# Nanobody variants against an archaeal Trm112 family protein

Target, a Trm112 family protein from Archaea: MKRRLMEILACPIDKHYPLDLLVFEEKEEIVEGLLVCSECDRWYPISDEIPQLLPDDLRESMEDLRWLAKWKERVPERVLTSGKPFSLK

Starting nanobody, numbered sequentially along the chain: QVQLQESGGGLVQPGGSLRLSCAASGFTISYSLMYWVRQAPEKGLEWVSTINWDGSSSYYKDSVKGRFTVSRDNAKNTLYLQMNSLKPEDAAQYYCAAMNFYLGIADFYRGQGTQVTVSS

Predicted complex (target, then binder):
């Protein structure tokens, strides 16, 4: 994901702009990272350079929980415990 | 009027191949992240693949990686899914979806789906 893309990305659910960005791995582009909506506390992974901006009914809890566990040392505590649609609690 | 119309579903034997198409109208996919999602009977929706705006990067669910290939033709306003080595667990209604970003406005669109059946 190119950093400039943050100029257009908004929350798929509440349409809030801008999203908050955390970068976990970057080469020429952001490879892994986290997008967070400050209005509704929904989070969206960046995986393999792709921001996964999916609405709730397309999110799968086992995939989301596995991703959060993989990055738990980097993901903010608020997202880990209270993030939407799914969290580690 | 925004529309996503999937096609190319059908009945195939295990190990067979299908190519799905998704034609968009009422907007240009050039400003969209494009997705394939699926729903098996009595199950929730499942994400399958995502492709970025110019098709330079794509991402796949682990269970389909190496078998499925997502692609897009922005000039034809069409998304594709090449499905090879099909398995019974791939049988589902397949939906095309778009997260469209234009002038800082985000809109999500989803099609009506096309049925893929895999049976021996």
């Amino acid at each position: 994901m190119k950093r400039r893309l943050m100029e257009i990305l908004a929350c798929p659910i509440d349409k809030h702009y801008p999203l908050d960005l955390l970068v976990f791995e970057e080469k020429e582009e952001i490879v892994e990272g986290l997008l967070v909506c400050s209005e509704c506390d929904r989070w969206y992974p960046i995986s393999d350079e792709i921001p996964q901006l999916l609405p709730d009914d397309l999110r799968e809890s086992m995939e989301d929980l596995r991703w959060l566990a993989k990055w738990k040392e980097r993901v903010p505590e608020r997202v880990l415990t209270s993030g939407k649609p799914f969290s580690l609690k | 009027q925004v529309q996503l119309q999937e096609s190319g579903g059908g009945l195939v034997q295990p190990g067979g191949s299908l190519r799905l198409s998704c034609a968009a109208s009422g907007f240009t996919i050039s400003y969209s992240l494009m997705y394939w999602v699926r729903q098996a009977p009595e199950k929730g929706l499942e994400w399958v693949s995502t492709i970025n705006w110019d098709g330079s990067s794509s991402y796949y669910k682990d269970s389909v990686k190496g078998r499925f290939t997502v692609s897009r033709d922005n000039a034809k306003n069409t998304l594709y899914l090449q499905m090879n080595s099909l398995k019974p667990e791939d049988a589902a209604q397949y939906y095309c979806a778009a997260m469209n970003f234009y002038l800082g406005i985000a809109d999500f669109y989803r099609g009506q789906g096309t049925q893929v059946t895999v049976s021996s």

All structures and binding outcomes here are computed predictions, not experimental measurements.

## Step 1: W53F

The swap replaces W53 in the binder's CDR2, whose contacts are unknown because the starting design cannot be placed reliably on the target. Against the target, the W53F form is predicted to perform far better than the start, and it becomes the parent sequence. F53 rests against target L5, I8 and L9, a hydrophobic patch that probably accommodates the smaller ring more easily.

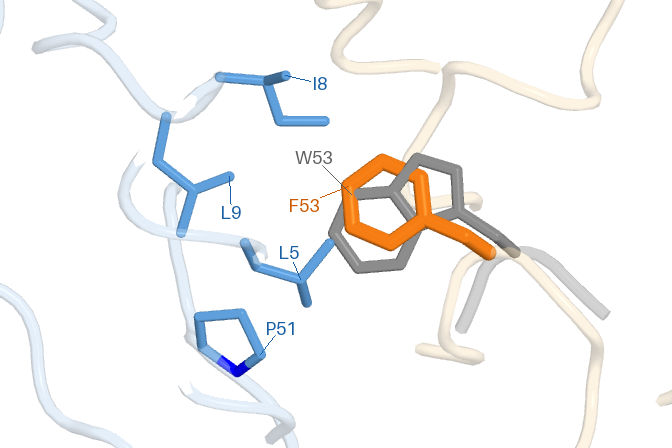
W53F beside target L5, I8, L9 and P51, with the old side chain gray, the new one orange and target residues blue. In every panel, a dashed line is a polar contact in that particular model; some don't hold up in repeat predictions, and the text doesn't count them.

## Step 2: M99F/F108I

In the binder's CDR3, M99 touches target P12 and P55, while F108 touches target P55 and L58. The bottom line on M99F/F108I is much poorer predicted binding, so the parent sequence stands. The variant has no reliable placement. The fit around target P55 may be spoiled, but neither swap can be blamed individually.

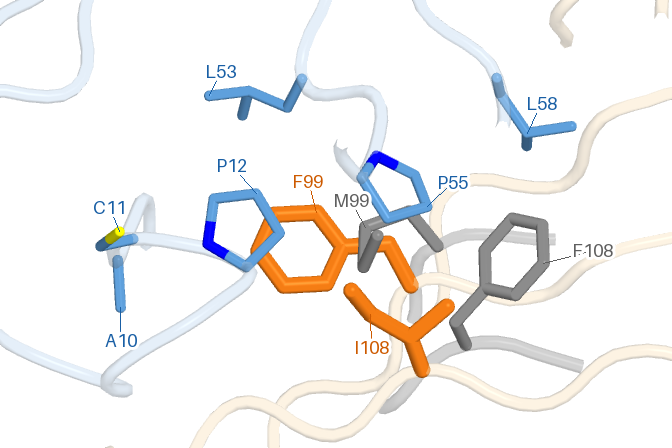
M99F/F108I with target P12, L53, P55 and L58.

## Step 3: L33W

Binder L33, in CDR1, lies against target P51 and L53. The L33W variant's affinity is estimated to be far lower than that of the parent sequence, and leucine stays. No dependable binding arrangement emerges, possibly because tryptophan is too bulky for this space.

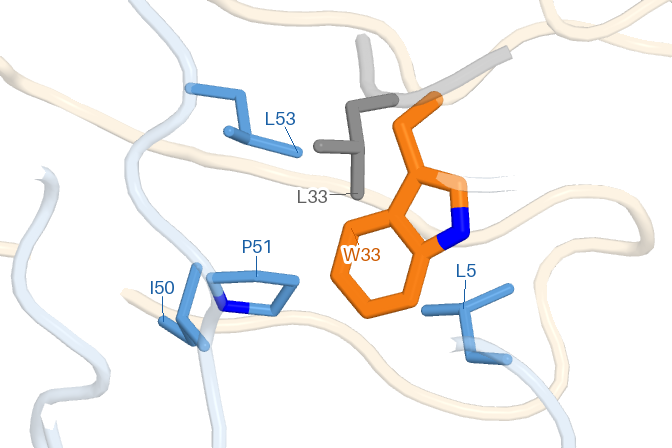
L33W with target L5, I50, P51 and L53.

## Step 4: G104A

Binder G104, in CDR3, only grazes target I8 and A10. Variant G104A gives a large predicted affinity gain and becomes the parent sequence. A104 meets target I8 and Y17, and binder A106 now reaches target A10. Binder N52 and Y59 lose target I50, and Y59 also loses target Q52. The added methyl group probably fills a small hydrophobic gap and may steady the loop.

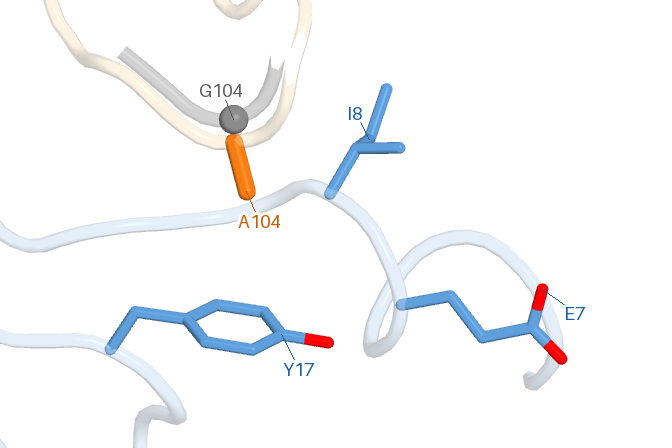
G104A with target E7, I8 and Y17.

## Step 5: A104D

This swap puts aspartate in place of binder A104, which touches target I8 and Y17. For the A104D variant, the modelled interface binds far worse, so alanine is kept. D104 retains target Y17 but loses I8. A charged carboxylate likely pays a price for shedding water beside this nonpolar surface.

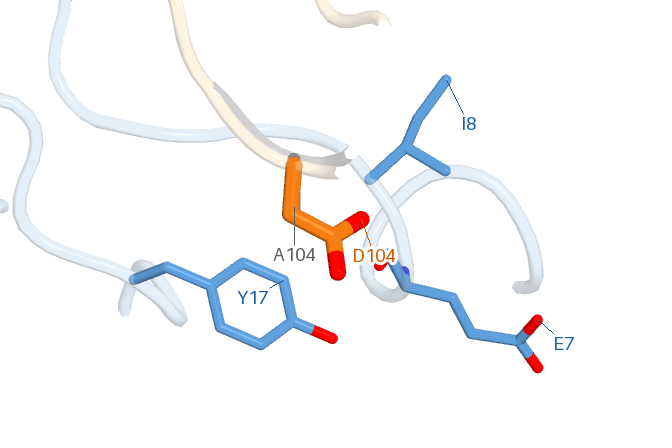
A104D with target E7, I8 and Y17.

## Step 6: A106L

Binder A106, in CDR3, contacts target A10 and makes a backbone hydrogen bond to target K15. The A106L form is predicted to perform far worse than the parent sequence and is dropped. Leucine keeps both interactions and adds packing with target C11, P12 and K15. Binder N52 and Y59 regain contacts, but binder T50, M99 and A104 lose packing with target Q52, P55 and I8, respectively. The extra bulk may shift neighbouring residues out of place.

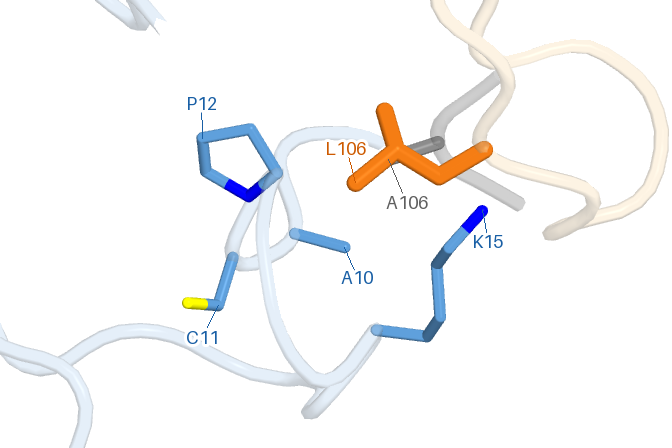
A106L with target A10, C11, P12 and K15.

## Step 7: F101M

Binder F101, in CDR3, sits among target I8, L9, A10 and L53. The net result of F101M is essentially unaffected predicted binding, and phenylalanine stays. Methionine reaches the same residues, suggesting that this site needs hydrophobic bulk more than an aromatic ring.

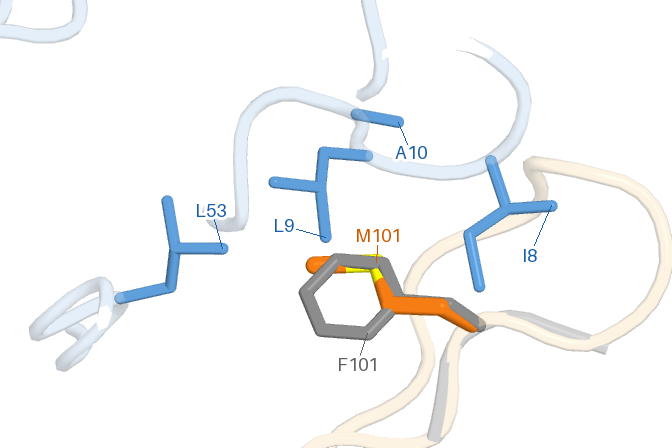
F101M with target I8, L9, A10 and L53.

## Step 8: A106W

Tryptophan replaces binder A106, the neighbour of target A10 and K15. The A106W variant's estimated affinity is far below that of the parent sequence, which is retained. W106 keeps alanine's interactions, touches target I8 and L9, and hydrogen-bonds to the I8 backbone. However, binder M99, F101 and A104 lose target P55, A10 and I8, respectively. Like leucine, tryptophan seems to gain its contacts at the expense of the surrounding loop.

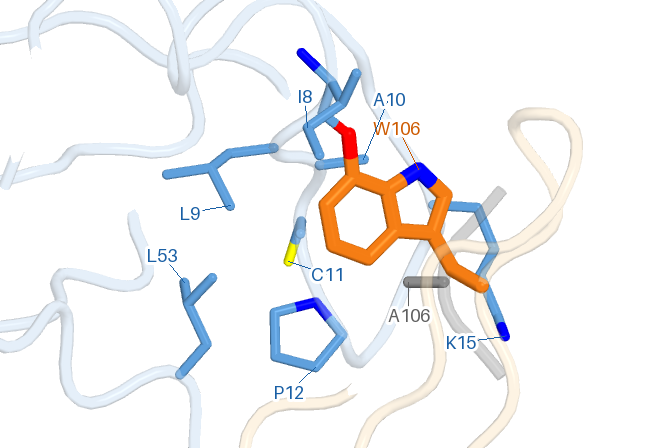
A106W with target I8, L9, A10 and K15.

## Step 9: A106S

This swap adds a hydroxyl to binder A106, beside target A10 and K15. Variant A106S shows approximate parity in predicted affinity and is not carried forward. Serine preserves alanine's interactions and hydrogen-bonds to the backbone of target C11, while binder D107 gains a salt bridge with target K15. Serine is apparently small enough to fit, though the new polar bonds may only replace those made with water.

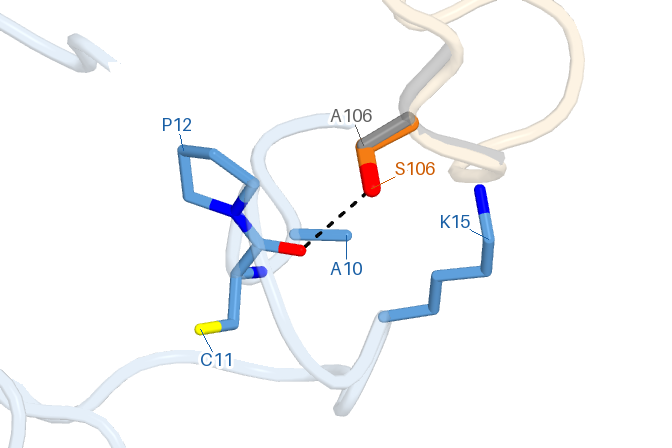
A106S with target A10, C11, P12 and K15.

## Step 10: T50V

Binder T50, in CDR2, touches target I50 and Q52 and hydrogen-bonds to the latter. For the T50V variant, the interface is expected to bind much as before, so threonine remains. Valine keeps only target I50. Binder M99 gains target L53, while binder W47, Y59 and D62 lose interactions. The threonine hydrogen bond therefore appears dispensable.

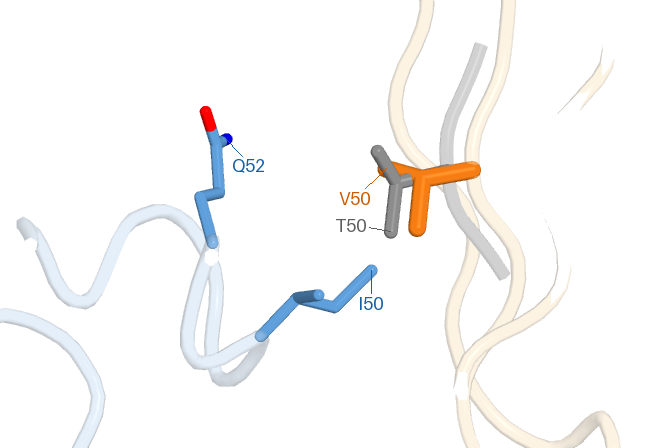
T50V with target I50 and Q52.

## Step 11: Y35R/S58T

Binder Y35, in CDR1, hydrogen-bonds to the backbone of target L53 and leans on target L54. Binder S58, in CDR2, just brushes target I50. Against the target, the Y35R/S58T form is predicted to perform far worse than the parent sequence and is set aside. It cannot be positioned with confidence. A charge beside the target's leucines is a plausible cause, but the swaps are not tested separately.

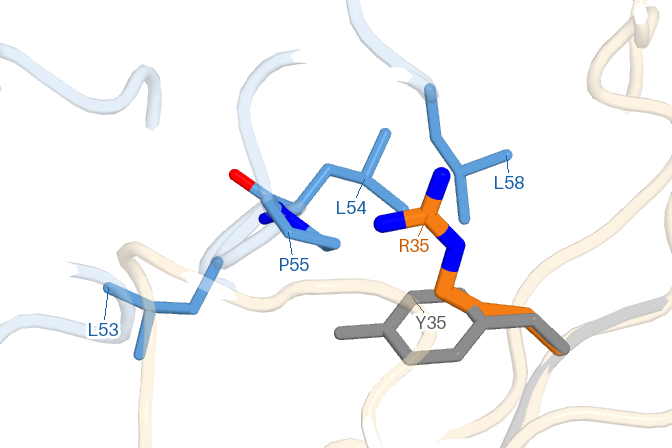
Y35R, laid onto the earlier design's pose, with target L53, L54, P55 and L58.

## Step 12: S57R/Y59L

In the binder's CDR2, S57 hydrogen-bonds to target E49 and touches target I50, while Y59 lies against target S47 and D48. The bottom line on S57R/Y59L is improved predicted binding, and both swaps enter the parent sequence. R57 forms salt bridges with target D48 and E49 and still touches target I50, and L59 meets target I50 and Q52. Binder W47 loses a backbone hydrogen bond to target E60, and binder D62 a salt bridge with target R66. Charge pairing and hydrophobic packing may both help, though their shares are unknown.

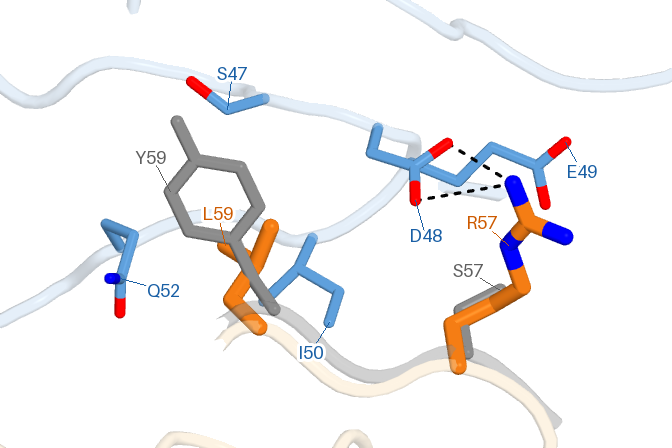
S57R/Y59L with target S47, D48, E49, I50 and Q52.

## Step 13: M99W

Binder M99 contacts target P12 and P55. The M99W variant's affinity is estimated to be far lower than that of the parent sequence, so methionine stays. Tryptophan leaves those prolines for target L9 and L53, and binder L33, F101 and A104 lose target L53, A10 and I8, respectively. The rigid ring probably crowds the hydrophobic centre of the interface.

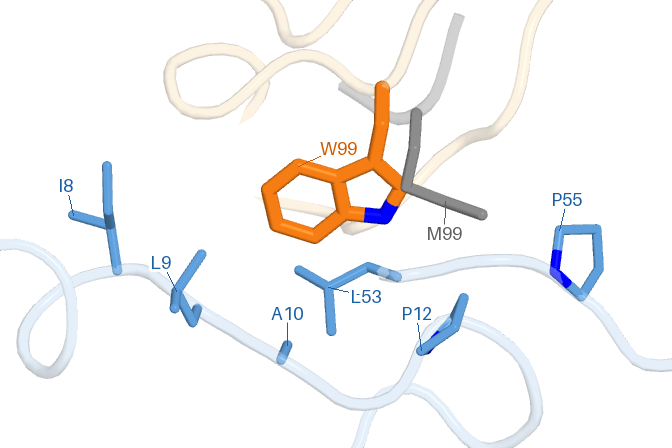
M99W with target L9, P12, L53 and P55.

## Step 14: Y35I/F108R

Binder Y35 engages target L54 and the L53 backbone, and binder F108 covers target P55 and L58. Variant Y35I/F108R brings a large predicted affinity loss and is dropped. The nanobody sits differently, and neither new residue holds a stable contact with the target. The aromatic pair may anchor the original arrangement, although this step cannot separate their roles.

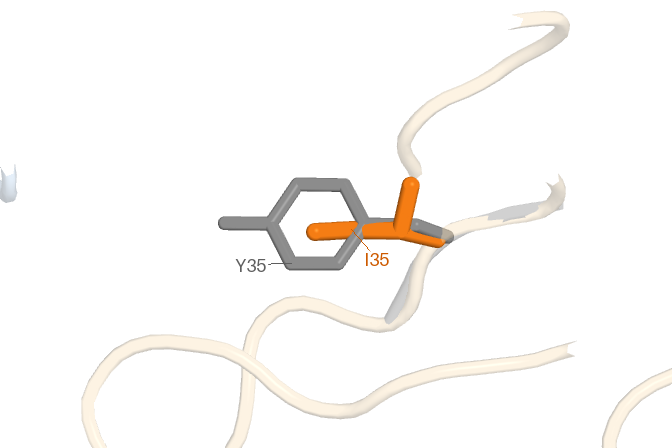
Y35I, with the old binder laid onto the variant's pose and no target residue near enough to draw.

## Step 15: M99I

A branched side chain replaces binder M99, which spans target P12 and P55. For the M99I variant, the modelled interface binds worse, and the parent sequence stands. Isoleucine touches only target P12, probably because it lacks methionine's reach and flexibility.

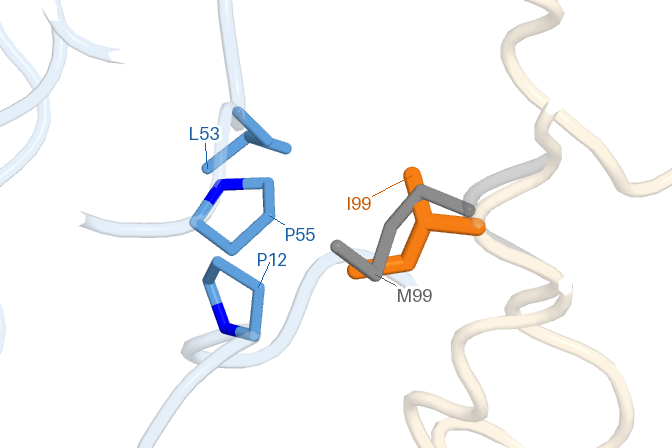
M99I with target P12, L53 and P55.

## Step 16: L33I

Binder L33, which touches target P51 and L53, is exchanged for its isomer. The L33I form is predicted to perform worse than the parent sequence and is not kept. Isoleucine touches the same residues, so the contacts do not explain the decline.

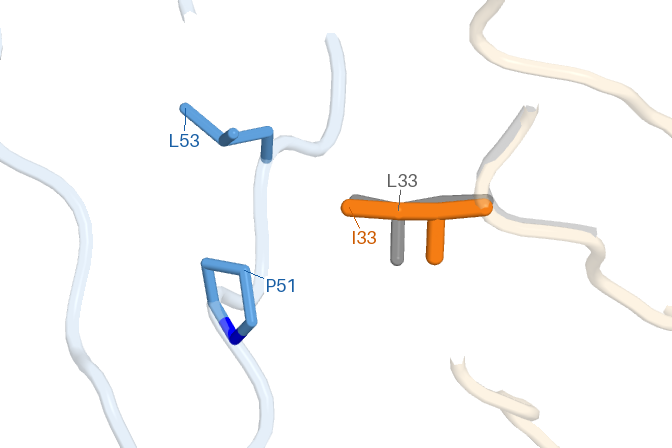
L33I with target P51 and L53.

## Step 17: L33W

Tryptophan again replaces binder L33 beside target P51 and L53, now with S57R/Y59L/G104A present. The net result of L33W is much poorer predicted binding, and leucine is retained. W33 touches target L5, I50 and P51 but not L53. Binder W47 and K61 gain interactions, yet binder Y35 loses its hydrogen bond, and binder M99 and A106 lose target P55 and A10, respectively. Excess bulk again seems the likely cause.

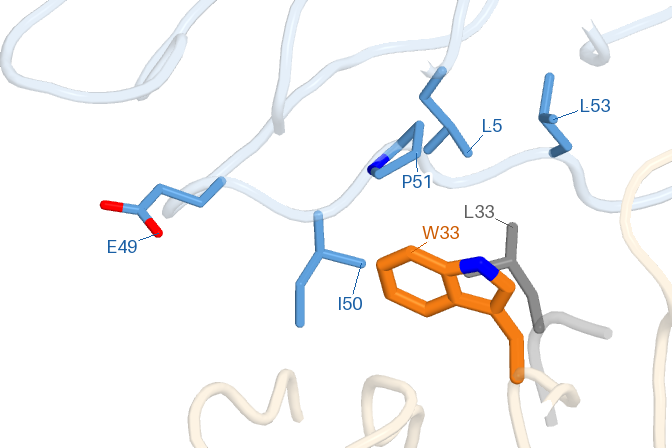
L33W with target L5, E49, I50, P51 and L53.

## W53F/S57R/Y59L/G104A

The best design combines these swaps and is predicted to bind far better than the start, with a confidently modelled interface.

Final sequence: QVQLQESGGGLVQPGGSLRLSCAASGFTISYSLMYWVRQAPEKGLEWVSTINFDGSRSLYKDSVKGRFTVSRDNAKNTLYLQMNSLKPEDAAQYYCAAMNFYLAIADFYRGQGTQVTVSS

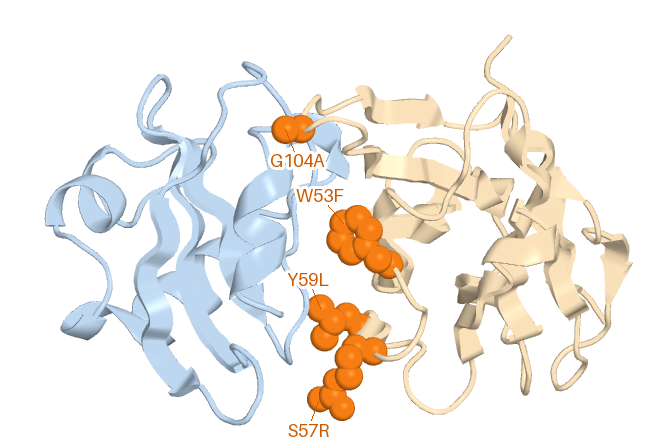
The whole final complex, with the target pale blue, the binder pale orange and the W53F/S57R/Y59L/G104A side chains as orange spheres.

The predictions favor closely sized hydrophobic side chains over the target's L5–P12 and I50–L58 stretches. On the binder, that means leucine at 33, phenylalanine at 53, methionine at 99, and phenylalanine or methionine at 101. Small residues suit the next part of CDR3: alanine at 104, and alanine or serine at 106. Binder position 50 accepts threonine or valine.

On the evidence of paired swaps only, the predictions also favor keeping binder Y35 and F108, and combining binder R57, opposite the target's acidic D48 and E49, with binder L59 against target I50. They disfavor tryptophan at binder positions 33, 53, 99 and 106, isoleucine at 33 and 99, leucine at 106, and glycine or aspartate at 104. A side chain that gains contacts while displacing its neighbours tends to lower predicted affinity for this target.